User: A lone histidine, at the end of a helix, marks the site I am looking at on an AlpA family transcriptional regulator from Actinomycetes. The binder is an antibody Fv.

Target: MSEFGEFVGGAEIGRLFGISRQRVYQLTSRADFPEPVAQLAMGNVWRTEDVRGWARNHGRAMPGDDPV

Starting design: VH: EVQLVQSGGDLVQPGGSLRLSCAVSGFTISDYVMTWVRQAPGRGLEWVSLIDYSGKTYYADSVKGRFTISRDNSKNTLYLQMNSLRVEDTAVYYCARLGRYRGGSGGLAYWGQGTLVTVSS VL: DIQMTQSPSALSASVGDRVTITCQASQDVDTYLNWYQQKPGKAPKLLIYDASKLHTGVPSRFSGGGSGTDFTFTISSLQPEDIATYYCHQTDDYPWTFGQGTKVELK

The predicted pose of the binder on its target:
């Protein structure tokens, strides 16, 4: 079963990558990070599969990924 | 067991063409970033080309327009098509796979055995 | 393009010595910096990823540090099997680039 739904915010990305809130802001501000699908008052929303693809491109594991 | 088995190295004349293959096992090639890295005799490592998870390709300036990276997911195989070969393309060519790690960004954890390409008159 | 400059290009050391290699990036690469060991006739072997993290199975005498533009790689007590060439590698942006290498020899 998936631990996360179709969409994730900054807090979810932090848990997915195992990184701090500050590190999430740094990563999501990169030019190559996926475009959010929504920009809400409480923060950006991304499609989980877009974030997974970006993570794979940078050698970052998420829950449900194959072992190293 | 992850394995990257290379083939296709040869001696070719300048202006010639050659296709390198990297057959992988122990993982699904389309799930990972794959790259080619070369090393001229007695020289350091030089990144050549990469195909990312989404299938987008990238090239070093020295090979743009001449080399094409591709993968065949049904054969679990990475290719490097090399056209308009030059003497300076002479090198051992390695295929490699990006590792995947929690908490940090990975490096090239798995490498093929290397194959020699010699471009000579 | 991001240039990676290693220092020194070569060094000689005795078994048991601490060995330090530096790598400088021409622009900020965050922690996207890896270290590899390569022995003659062999493919490179990943030692350190994400600037400071030890790849599985790598002996603890190897370590890495730094972020941004200045990085260090250390062998705390050189062993005979550590004689090799070492490369840094940035993966912050394409084209990915390697340092020119540091050849480590026995004195």
């Amino acid at each position: 079963m998936s631990e996360f739904g179709e969409f994730v915010g900054g807090a979810e990305i932090g848990r997915l990558f195992g990184i701090s809130r500050q590190r999430v802001y740094q990563l999501t501000s990169r030019a190559d990070f996926p475009e959010p699908v929504a920009q809400l008052a409480m923060g950006n929303v991304w499609r989980t599969e877009d974030v997974r693809g970006w993570a794979r491109n940078h050698g970052r594991a998420m829950p449900g990924d194959d072992p190293v | 067991e992850v394995q990257l088995v290379q083939s296709g190295g040869d001696l070719v004349q300048p202006g010639g063409s050659l296709r390198l293959s990297c057959a992988v096992s122990g993982f699904t090639i389309s799930d990972y970033v794959m790259t080619w890295v070369r090393q001229a005799p007695g020289r350091g490592l030089e990144w050549v080309s990469l195909i990312d998870y989404s299938g987008k390709t990238y090239y070093a300036d020295s090979v743009k327009g001449r080399f094409t990276i591709s993968r065949d997911n049904s054969k679990n195989t990475l290719y490097l098509q090399m056209n308009s070969l030059r003497v300076e393309d002479t090198a051992v060519y390695y295929c490699a796979r990006l590792g995947r790690y929690r908490g940090g960004s990975g490096g090239l954890a798995y490498w093929g055995q290397g194959t020699l390409v010699t471009v000579s008159s | 393009d991001i240039q990676m400059t290693q220092s020194p290009s070569a060094l000689s050391a005795s078994v048991g010595d601490r060995v330090t290699i530096t790598c400088q990036a021409s622009q900020d690469v965050d922690t996207y910096l890896n270290w590899y060991q390569q022995k003659p006739g062999k493919a490179p072997k990943l030692l350190i990823y994400d600037a400071s993290k030890l790849h599985t199975g790598v002996p603890s005498r190897f370590s890495g540090g730094g972020s941004g533009t200045d990085f260090t790689f250390t062998i705390s007590s050189l062993q005979p099997e550590d004689i090799a060439t070492y490369y840094c590698h940035q993966t912050d942006d394409y084209p990915w680039t390697f340092g020119q290498g540091t050849k480590v020899e026995l004195k």

How do they fit together?

Reply: The structures and binding effects here are all inferred by computation, not observed. HC and LC mark the binder's heavy and light chains, each numbered sequentially, and residues without a prefix are the target's.

CDR-H3 runs along H58, G59 and A61, hydrogen bonding backbone to backbone. CDR-H2 rests on the preceding helix at G53, R56 and N57, while light-chain aspartates pair with R23 and R30.

User: Does HC D52N/Y53L/G106L make this a weaker binder?

Reply: Yes, it is predicted to be much weaker. Originally HC D52 lies against N57, HC Y53 covers G53 and hydrogen bonds to R56, and HC G106 bonds to the backbone of H58 and G59. The variant has no reliable placement, and the three swaps cannot be separated here.

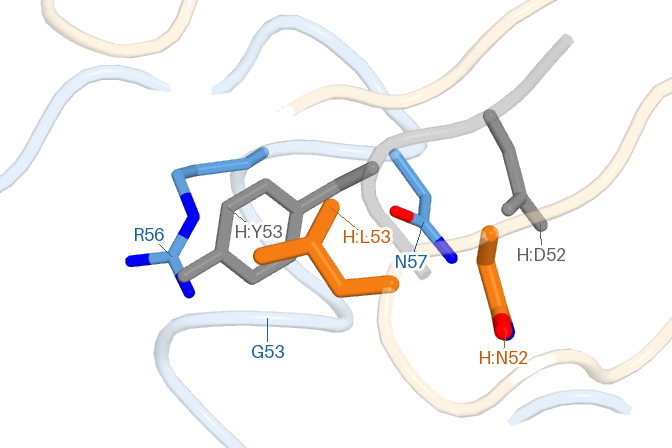
HC Y53L and HC D52N near G53, R56 and N57, with old side chains gray, new ones orange and target residues blue. In every panel, a dashed line is a polar contact in that particular model; the text goes by what most predictions agree on, which may be fewer bonds.

User: Give a verdict on HC D52T/Y53D with LC D30Y: tighter, looser or the same?

Reply: Far looser, in the prediction. The swaps remove the CDR-H2 ring that rests on the helix and the CDR-L1 charge that pairs with R23. Either loss could matter, but no dependable complex emerges to show which.

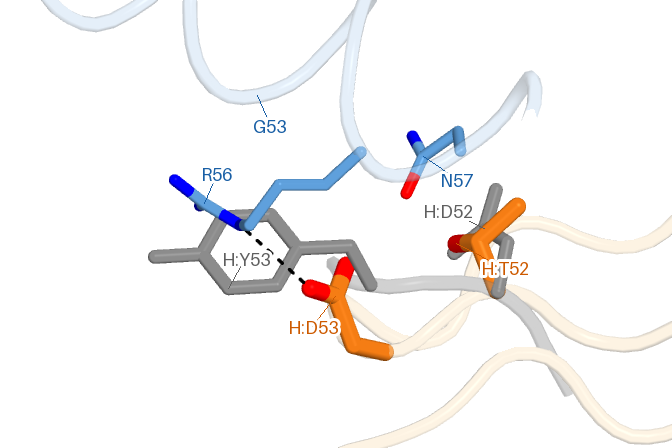
HC Y53D and HC D52T beside G53, R56 and N57.

User: Does HC Y32K/G104W/S105L favor binding or disfavor it?

Reply: It strongly disfavors predicted binding. HC Y32 and HC G104 only graze the target beforehand, while HC S105 hydrogen bonds to the backbone of H58. The added bulk may crowd CDR-H3, though the new arrangement is too uncertain to tell.

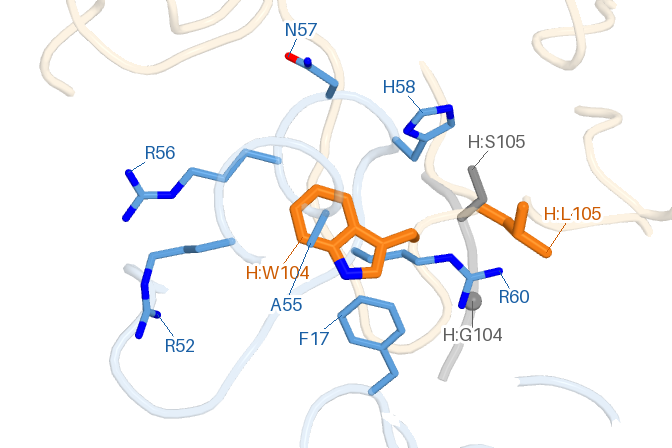
HC G104W and HC S105L laid onto the earlier pose, near F17, N57, H58 and R60.

User: Is HC G106N better, worse or the same as the best design so far?

Reply: Much worse, as modelled. This CDR-H3 glycine brings its backbone right up to H58 and G59, and with asparagine no clear binding mode remains. Such a close approach probably leaves little room for a side chain.

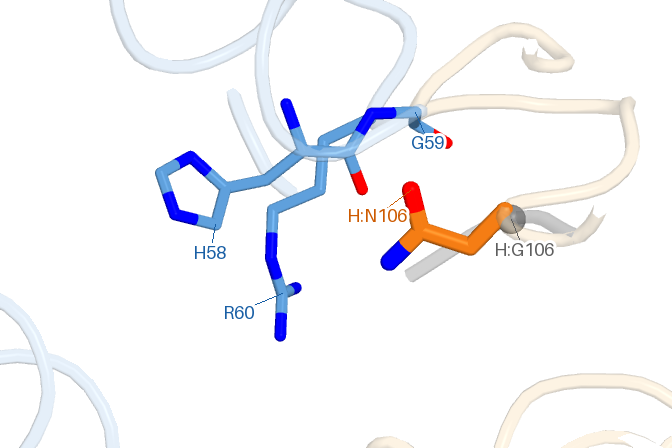
HC G106N overlaid on the earlier pose, with H58, G59 and R60.

User: Should I expect HC Y101P to boost binding?

Reply: No, expect a steep decline. HC Y101 pairs its backbone with G59 and A61 and leans on V68. Proline lacks an amide hydrogen and restricts the backbone, which may explain why the variant finds no settled fit.

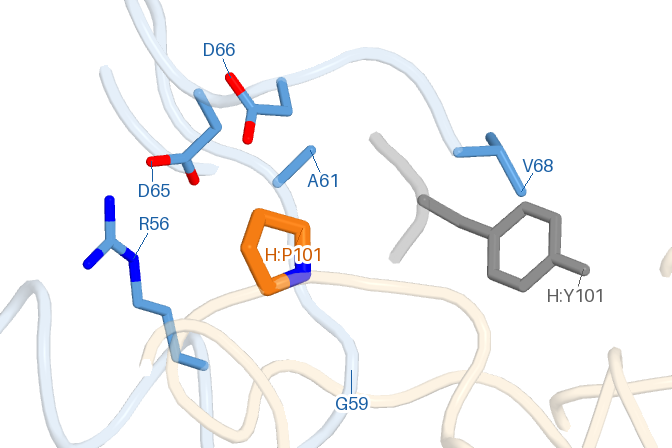
HC Y101P set onto the earlier pose, near G59, A61 and V68.

User: Is HC D52Y likely to make the binder stickier?

Reply: No, it is predicted to be far less sticky. The short CDR-H2 aspartate tucks against N57, where a tyrosine ring may be too large. Its new contacts cannot be assigned with confidence.

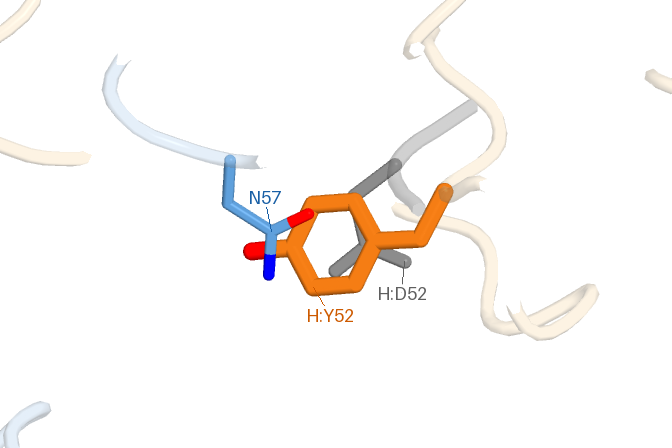
HC D52Y next to N57.

User: Might HC Y101W/G103P/S105T weaken binding?

Reply: Yes, computed binding is much weaker. The original residues all bond to target backbone: HC Y101 at G59 and A61, HC G103 at F17, and HC S105 at H58. Together the swaps plausibly distort CDR-H3, but there is no trustworthy structure to confirm it.

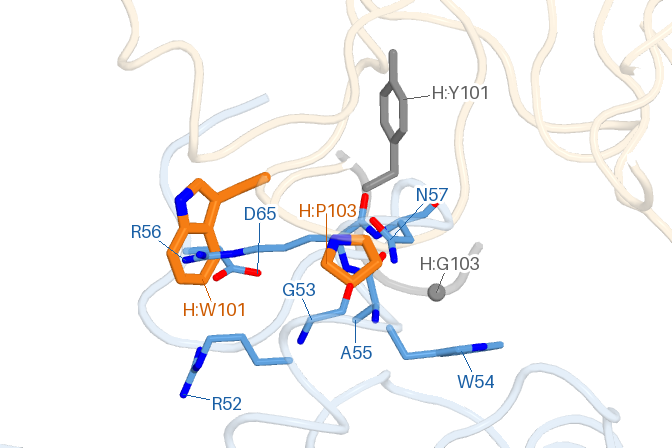
HC Y101W and HC G103P laid onto the earlier pose, with R52, R56, N57 and D65.

User: What is the verdict on HC L98S: tighter, looser or the same?

Reply: Much looser, by prediction. HC L98, at the base of CDR-H3, presses against H58 and G59. Serine is smaller and polar, so it probably withdraws that support, and the binder's position becomes uncertain.

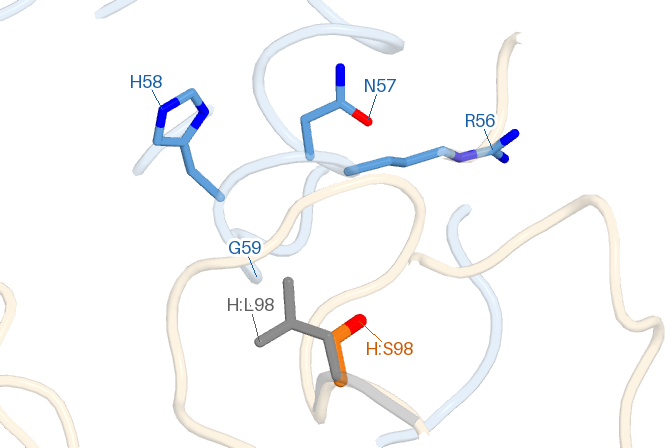
HC L98S superimposed on the earlier pose, beside N57, H58 and G59.

User: Does HC D52G/Y101W with LC D92W favor binding or disfavor it?

Reply: It heavily disfavors modelled binding. It removes the side chain against N57, enlarges the ring by V68 and takes away the CDR-L3 charge paired with R30. No convincing complex results, and no single swap can be blamed.

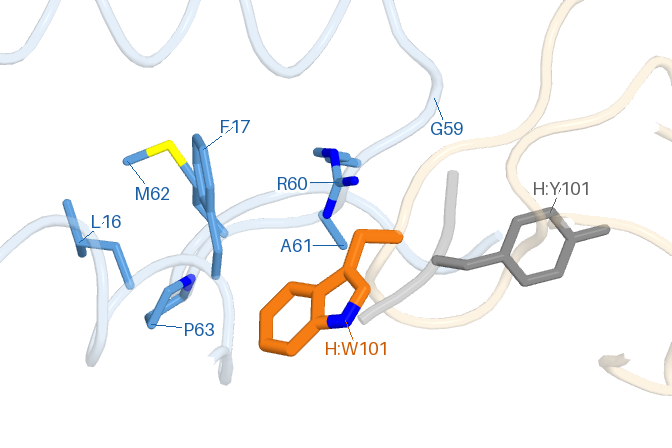
HC Y101W placed on the earlier pose, near F17, G59, A61 and P63.

User: How does HC L98T/G106Y with LC Y32E compare with the best design so far?

Reply: It is predicted to be far worse. HC L98 and HC G106 both meet H58 and G59, and LC Y32 rests on R30. The variant cannot be placed reliably. Both heavy-chain positions are sensitive to single swaps, so this says little about the glutamate.

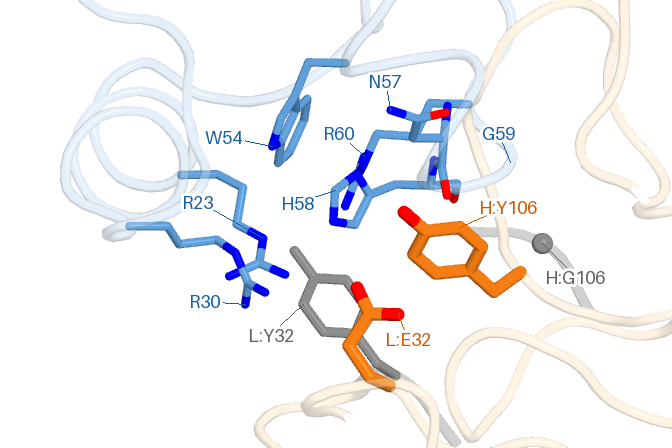
HC G106Y and LC Y32E laid onto the earlier pose, with R23, R30, H58 and G59.

User: Should I expect a boost from HC Y110G?

Reply: No, expect about the same binding. The tyrosine, at the end of CDR-H3, touches V68 and bonds to its backbone, whereas glycine makes no lasting contact. HC R100 gains packing on R60 and a salt bridge to D65, which may compensate. The swap is not kept.

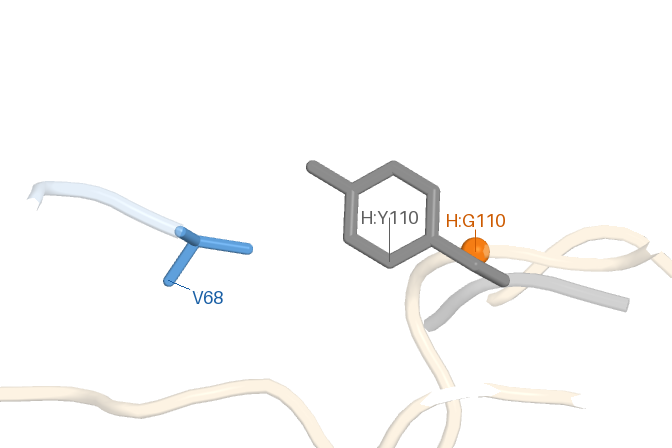
HC Y110G beside V68.

User: Is HC G106Q likely to make the binder stickier?

Reply: No, far less sticky in the prediction. The glycine's backbone pairing with H58 and G59 gives way to an ill-defined complex. Leucine, asparagine, tyrosine and glutamine here all appear in poor designs, which suggests a need for glycine's small size or backbone freedom.

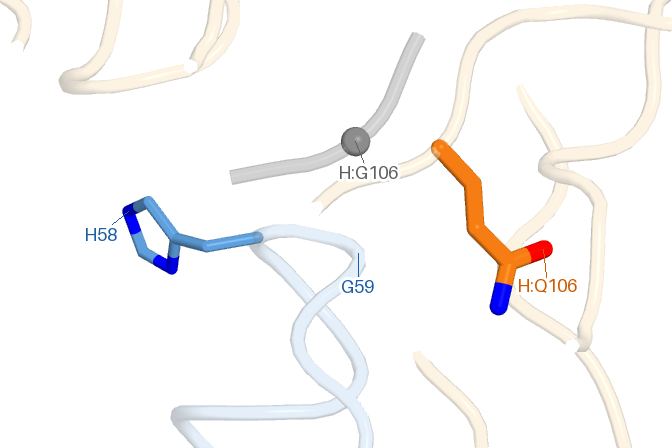
HC G106Q near H58 and G59.

User: Does HC S54D/R100L with LC D92F make a weaker binder?

Reply: Not weaker; it is predicted to be stronger, and all three swaps carry forward into the best design so far. In CDR-H2, HC D54 hydrogen bonds to N57, which serine only brushes. HC L100 keeps the arginine's packing on R56, G59 and A61, adds R60 and D65, and makes a backbone bond with V68. It also removes a positive charge near R56, plausibly easing repulsion. LC F92 trades the salt bridge to R30 for packing and retains the backbone hydrogen bond.

Elsewhere, HC D31 gains a backbone hydrogen bond to R56 and LC Y32 meets H58, while HC Y53 and HC Y110 lose their hydrogen bonds to R56 and V68, respectively. The credit belongs to the swaps as a group.

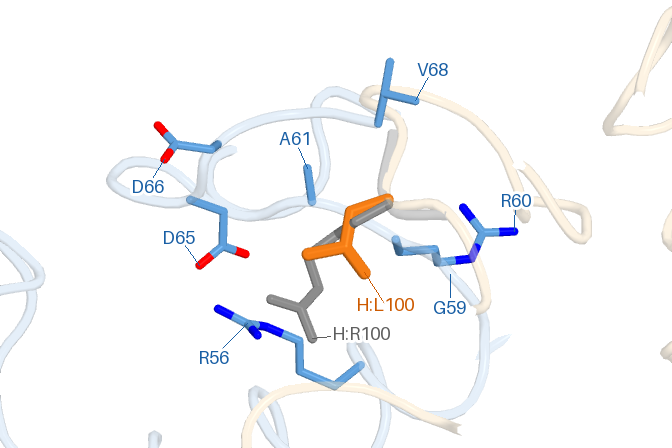
HC R100L among R56, G59, R60, A61, D65 and V68.

User: Tighter, looser or the same with HC L100P?

Reply: Far looser, as computed. Leucine spreads across R56 and the following target loop, while the proline variant has no well-defined seat. Proline probably both shrinks that packing and bends CDR-H3 next to the backbone bonds of HC Y101.

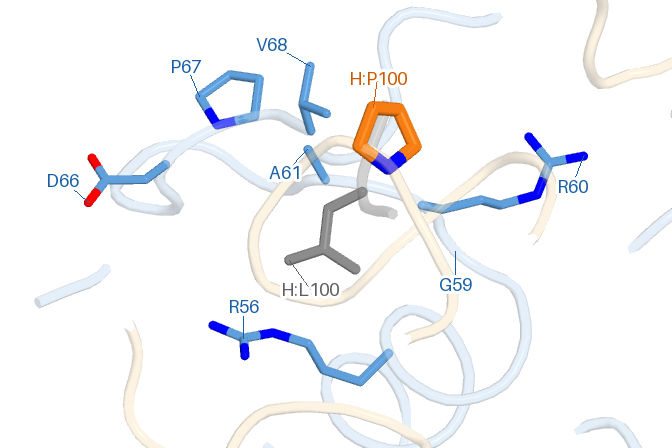
HC L100P overlaid on the earlier pose, near R56, G59, A61 and V68.

User: Does HC D54H favor binding or disfavor it?

Reply: Neither, the prediction suggests. Histidine only skims G53 and N57, giving up the aspartate's hydrogen bond, and HC L100 loses touch with R60. HC D52 now bonds to N57, perhaps making up the difference. HC D54 stays.

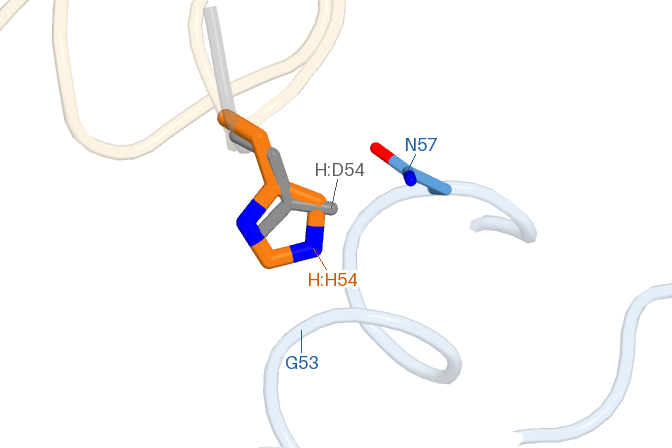
HC D54H beside G53 and N57.

User: Is HC G99H/G103Y with LC Y94S better, worse or the same?

Reply: Much worse, as modelled. Beforehand, HC G99 lies just within reach of G59 and V68, HC G103 bonds to the backbone of F17, and LC Y94 has no persistent contact. Rings in place of glycines may reshape CDR-H3, although the variant's fit is unresolved.

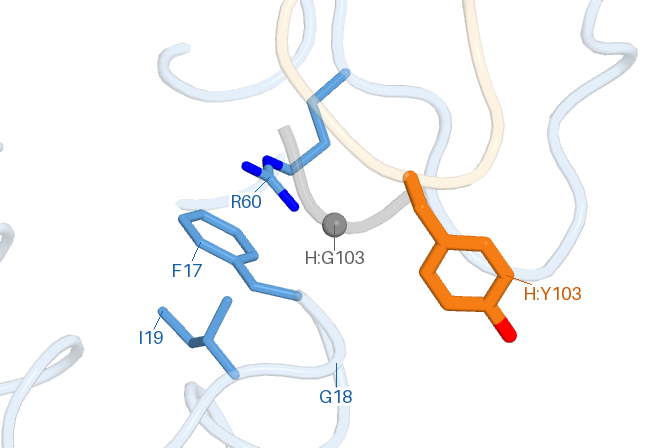
HC G103Y near F17, G18, I19 and R60.

User: Should I expect HC R102L to boost binding?

Reply: No, expect little change. This CDR-H3 arginine bonds to the backbone of R15 and L16 and rests on A61. Leucine gives up those bonds but touches A61 and P67, and HC G106 loses its bond to H58. Nonpolar packing may offset the losses, and HC R102 is retained.

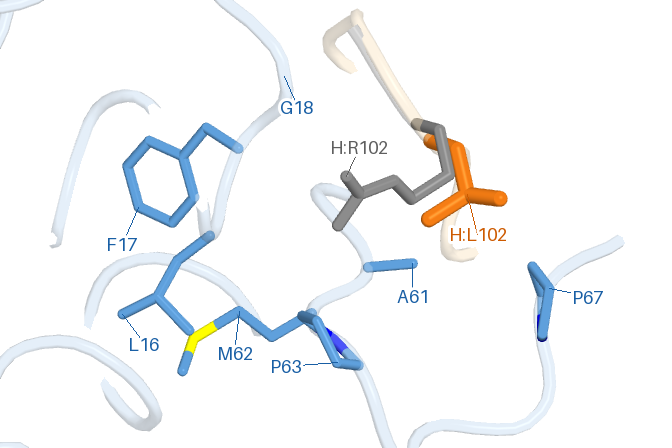
HC R102L with L16, A61, P63 and P67.

User: Is LC Y32D likely to make the binder stickier?

Reply: Yes, it is predicted to be stickier, and the swap is kept. The CDR-L1 tyrosine lies against H58, whereas aspartate forms a salt bridge with R30. LC D30 gains a bridge to R30 too, though LC F92 loses its backbone hydrogen bond there. Negative charge seems to suit this arginine, which has lacked its acidic partner since LC D92F.

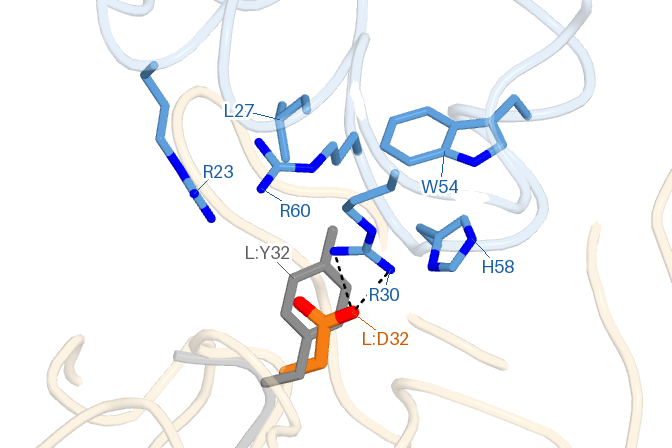
LC Y32D near R23, L27, R30 and H58.

User: Which design is best overall?

Reply: The one carrying HC S54D/R100L and LC Y32D/D92F. It is predicted to bind far better than the start, with a confidently modelled interface.

Final design: VH: EVQLVQSGGDLVQPGGSLRLSCAVSGFTISDYVMTWVRQAPGRGLEWVSLIDYDGKTYYADSVKGRFTISRDNSKNTLYLQMNSLRVEDTAVYYCARLGLYRGGSGGLAYWGQGTLVTVSS VL: DIQMTQSPSALSASVGDRVTITCQASQDVDTDLNWYQQKPGKAPKLLIYDASKLHTGVPSRFSGGGSGTDFTFTISSLQPEDIATYYCHQTFDYPWTFGQGTKVELK

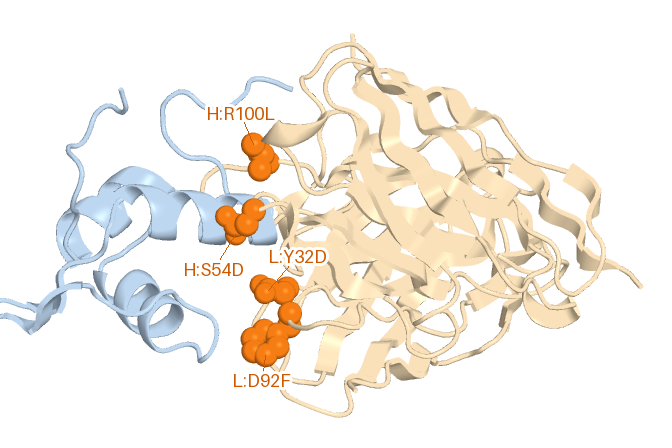
The whole final complex, with the target pale blue, the binder pale orange and side chains that differ from the start as orange spheres.

User: What does this target want from a binder?

Reply: The predictions favor a CDR-H3 that lies close along the target's backbone, with HC G106 at H58 and G59, HC Y101 at G59 and A61, and HC G103 at F17. Leucines at HC 98 and HC 100 supply nonpolar packing alongside, the latter without putting positive charge next to R56.

On the helix, they favor a compact HC D52, the ring of HC Y53 and a hydrogen-bond partner for N57, such as HC D54. Facing R23 and R30, they favor acidic LC D30 and LC D32, with LC T31 bonding to R23 and LC F92 against R30. The gain from HC D54, HC L100 and LC F92 is shown only in combination, and HC 54, HC 102 and HC 110 each tolerate a replacement.

Avoid a side chain at HC 106, proline at HC 100 or HC 101, a bulky ring at HC 52 and a small polar residue at HC 98. Replacing the other CDR-H3 glycines tested also looks risky, though that evidence comes only from combined swaps.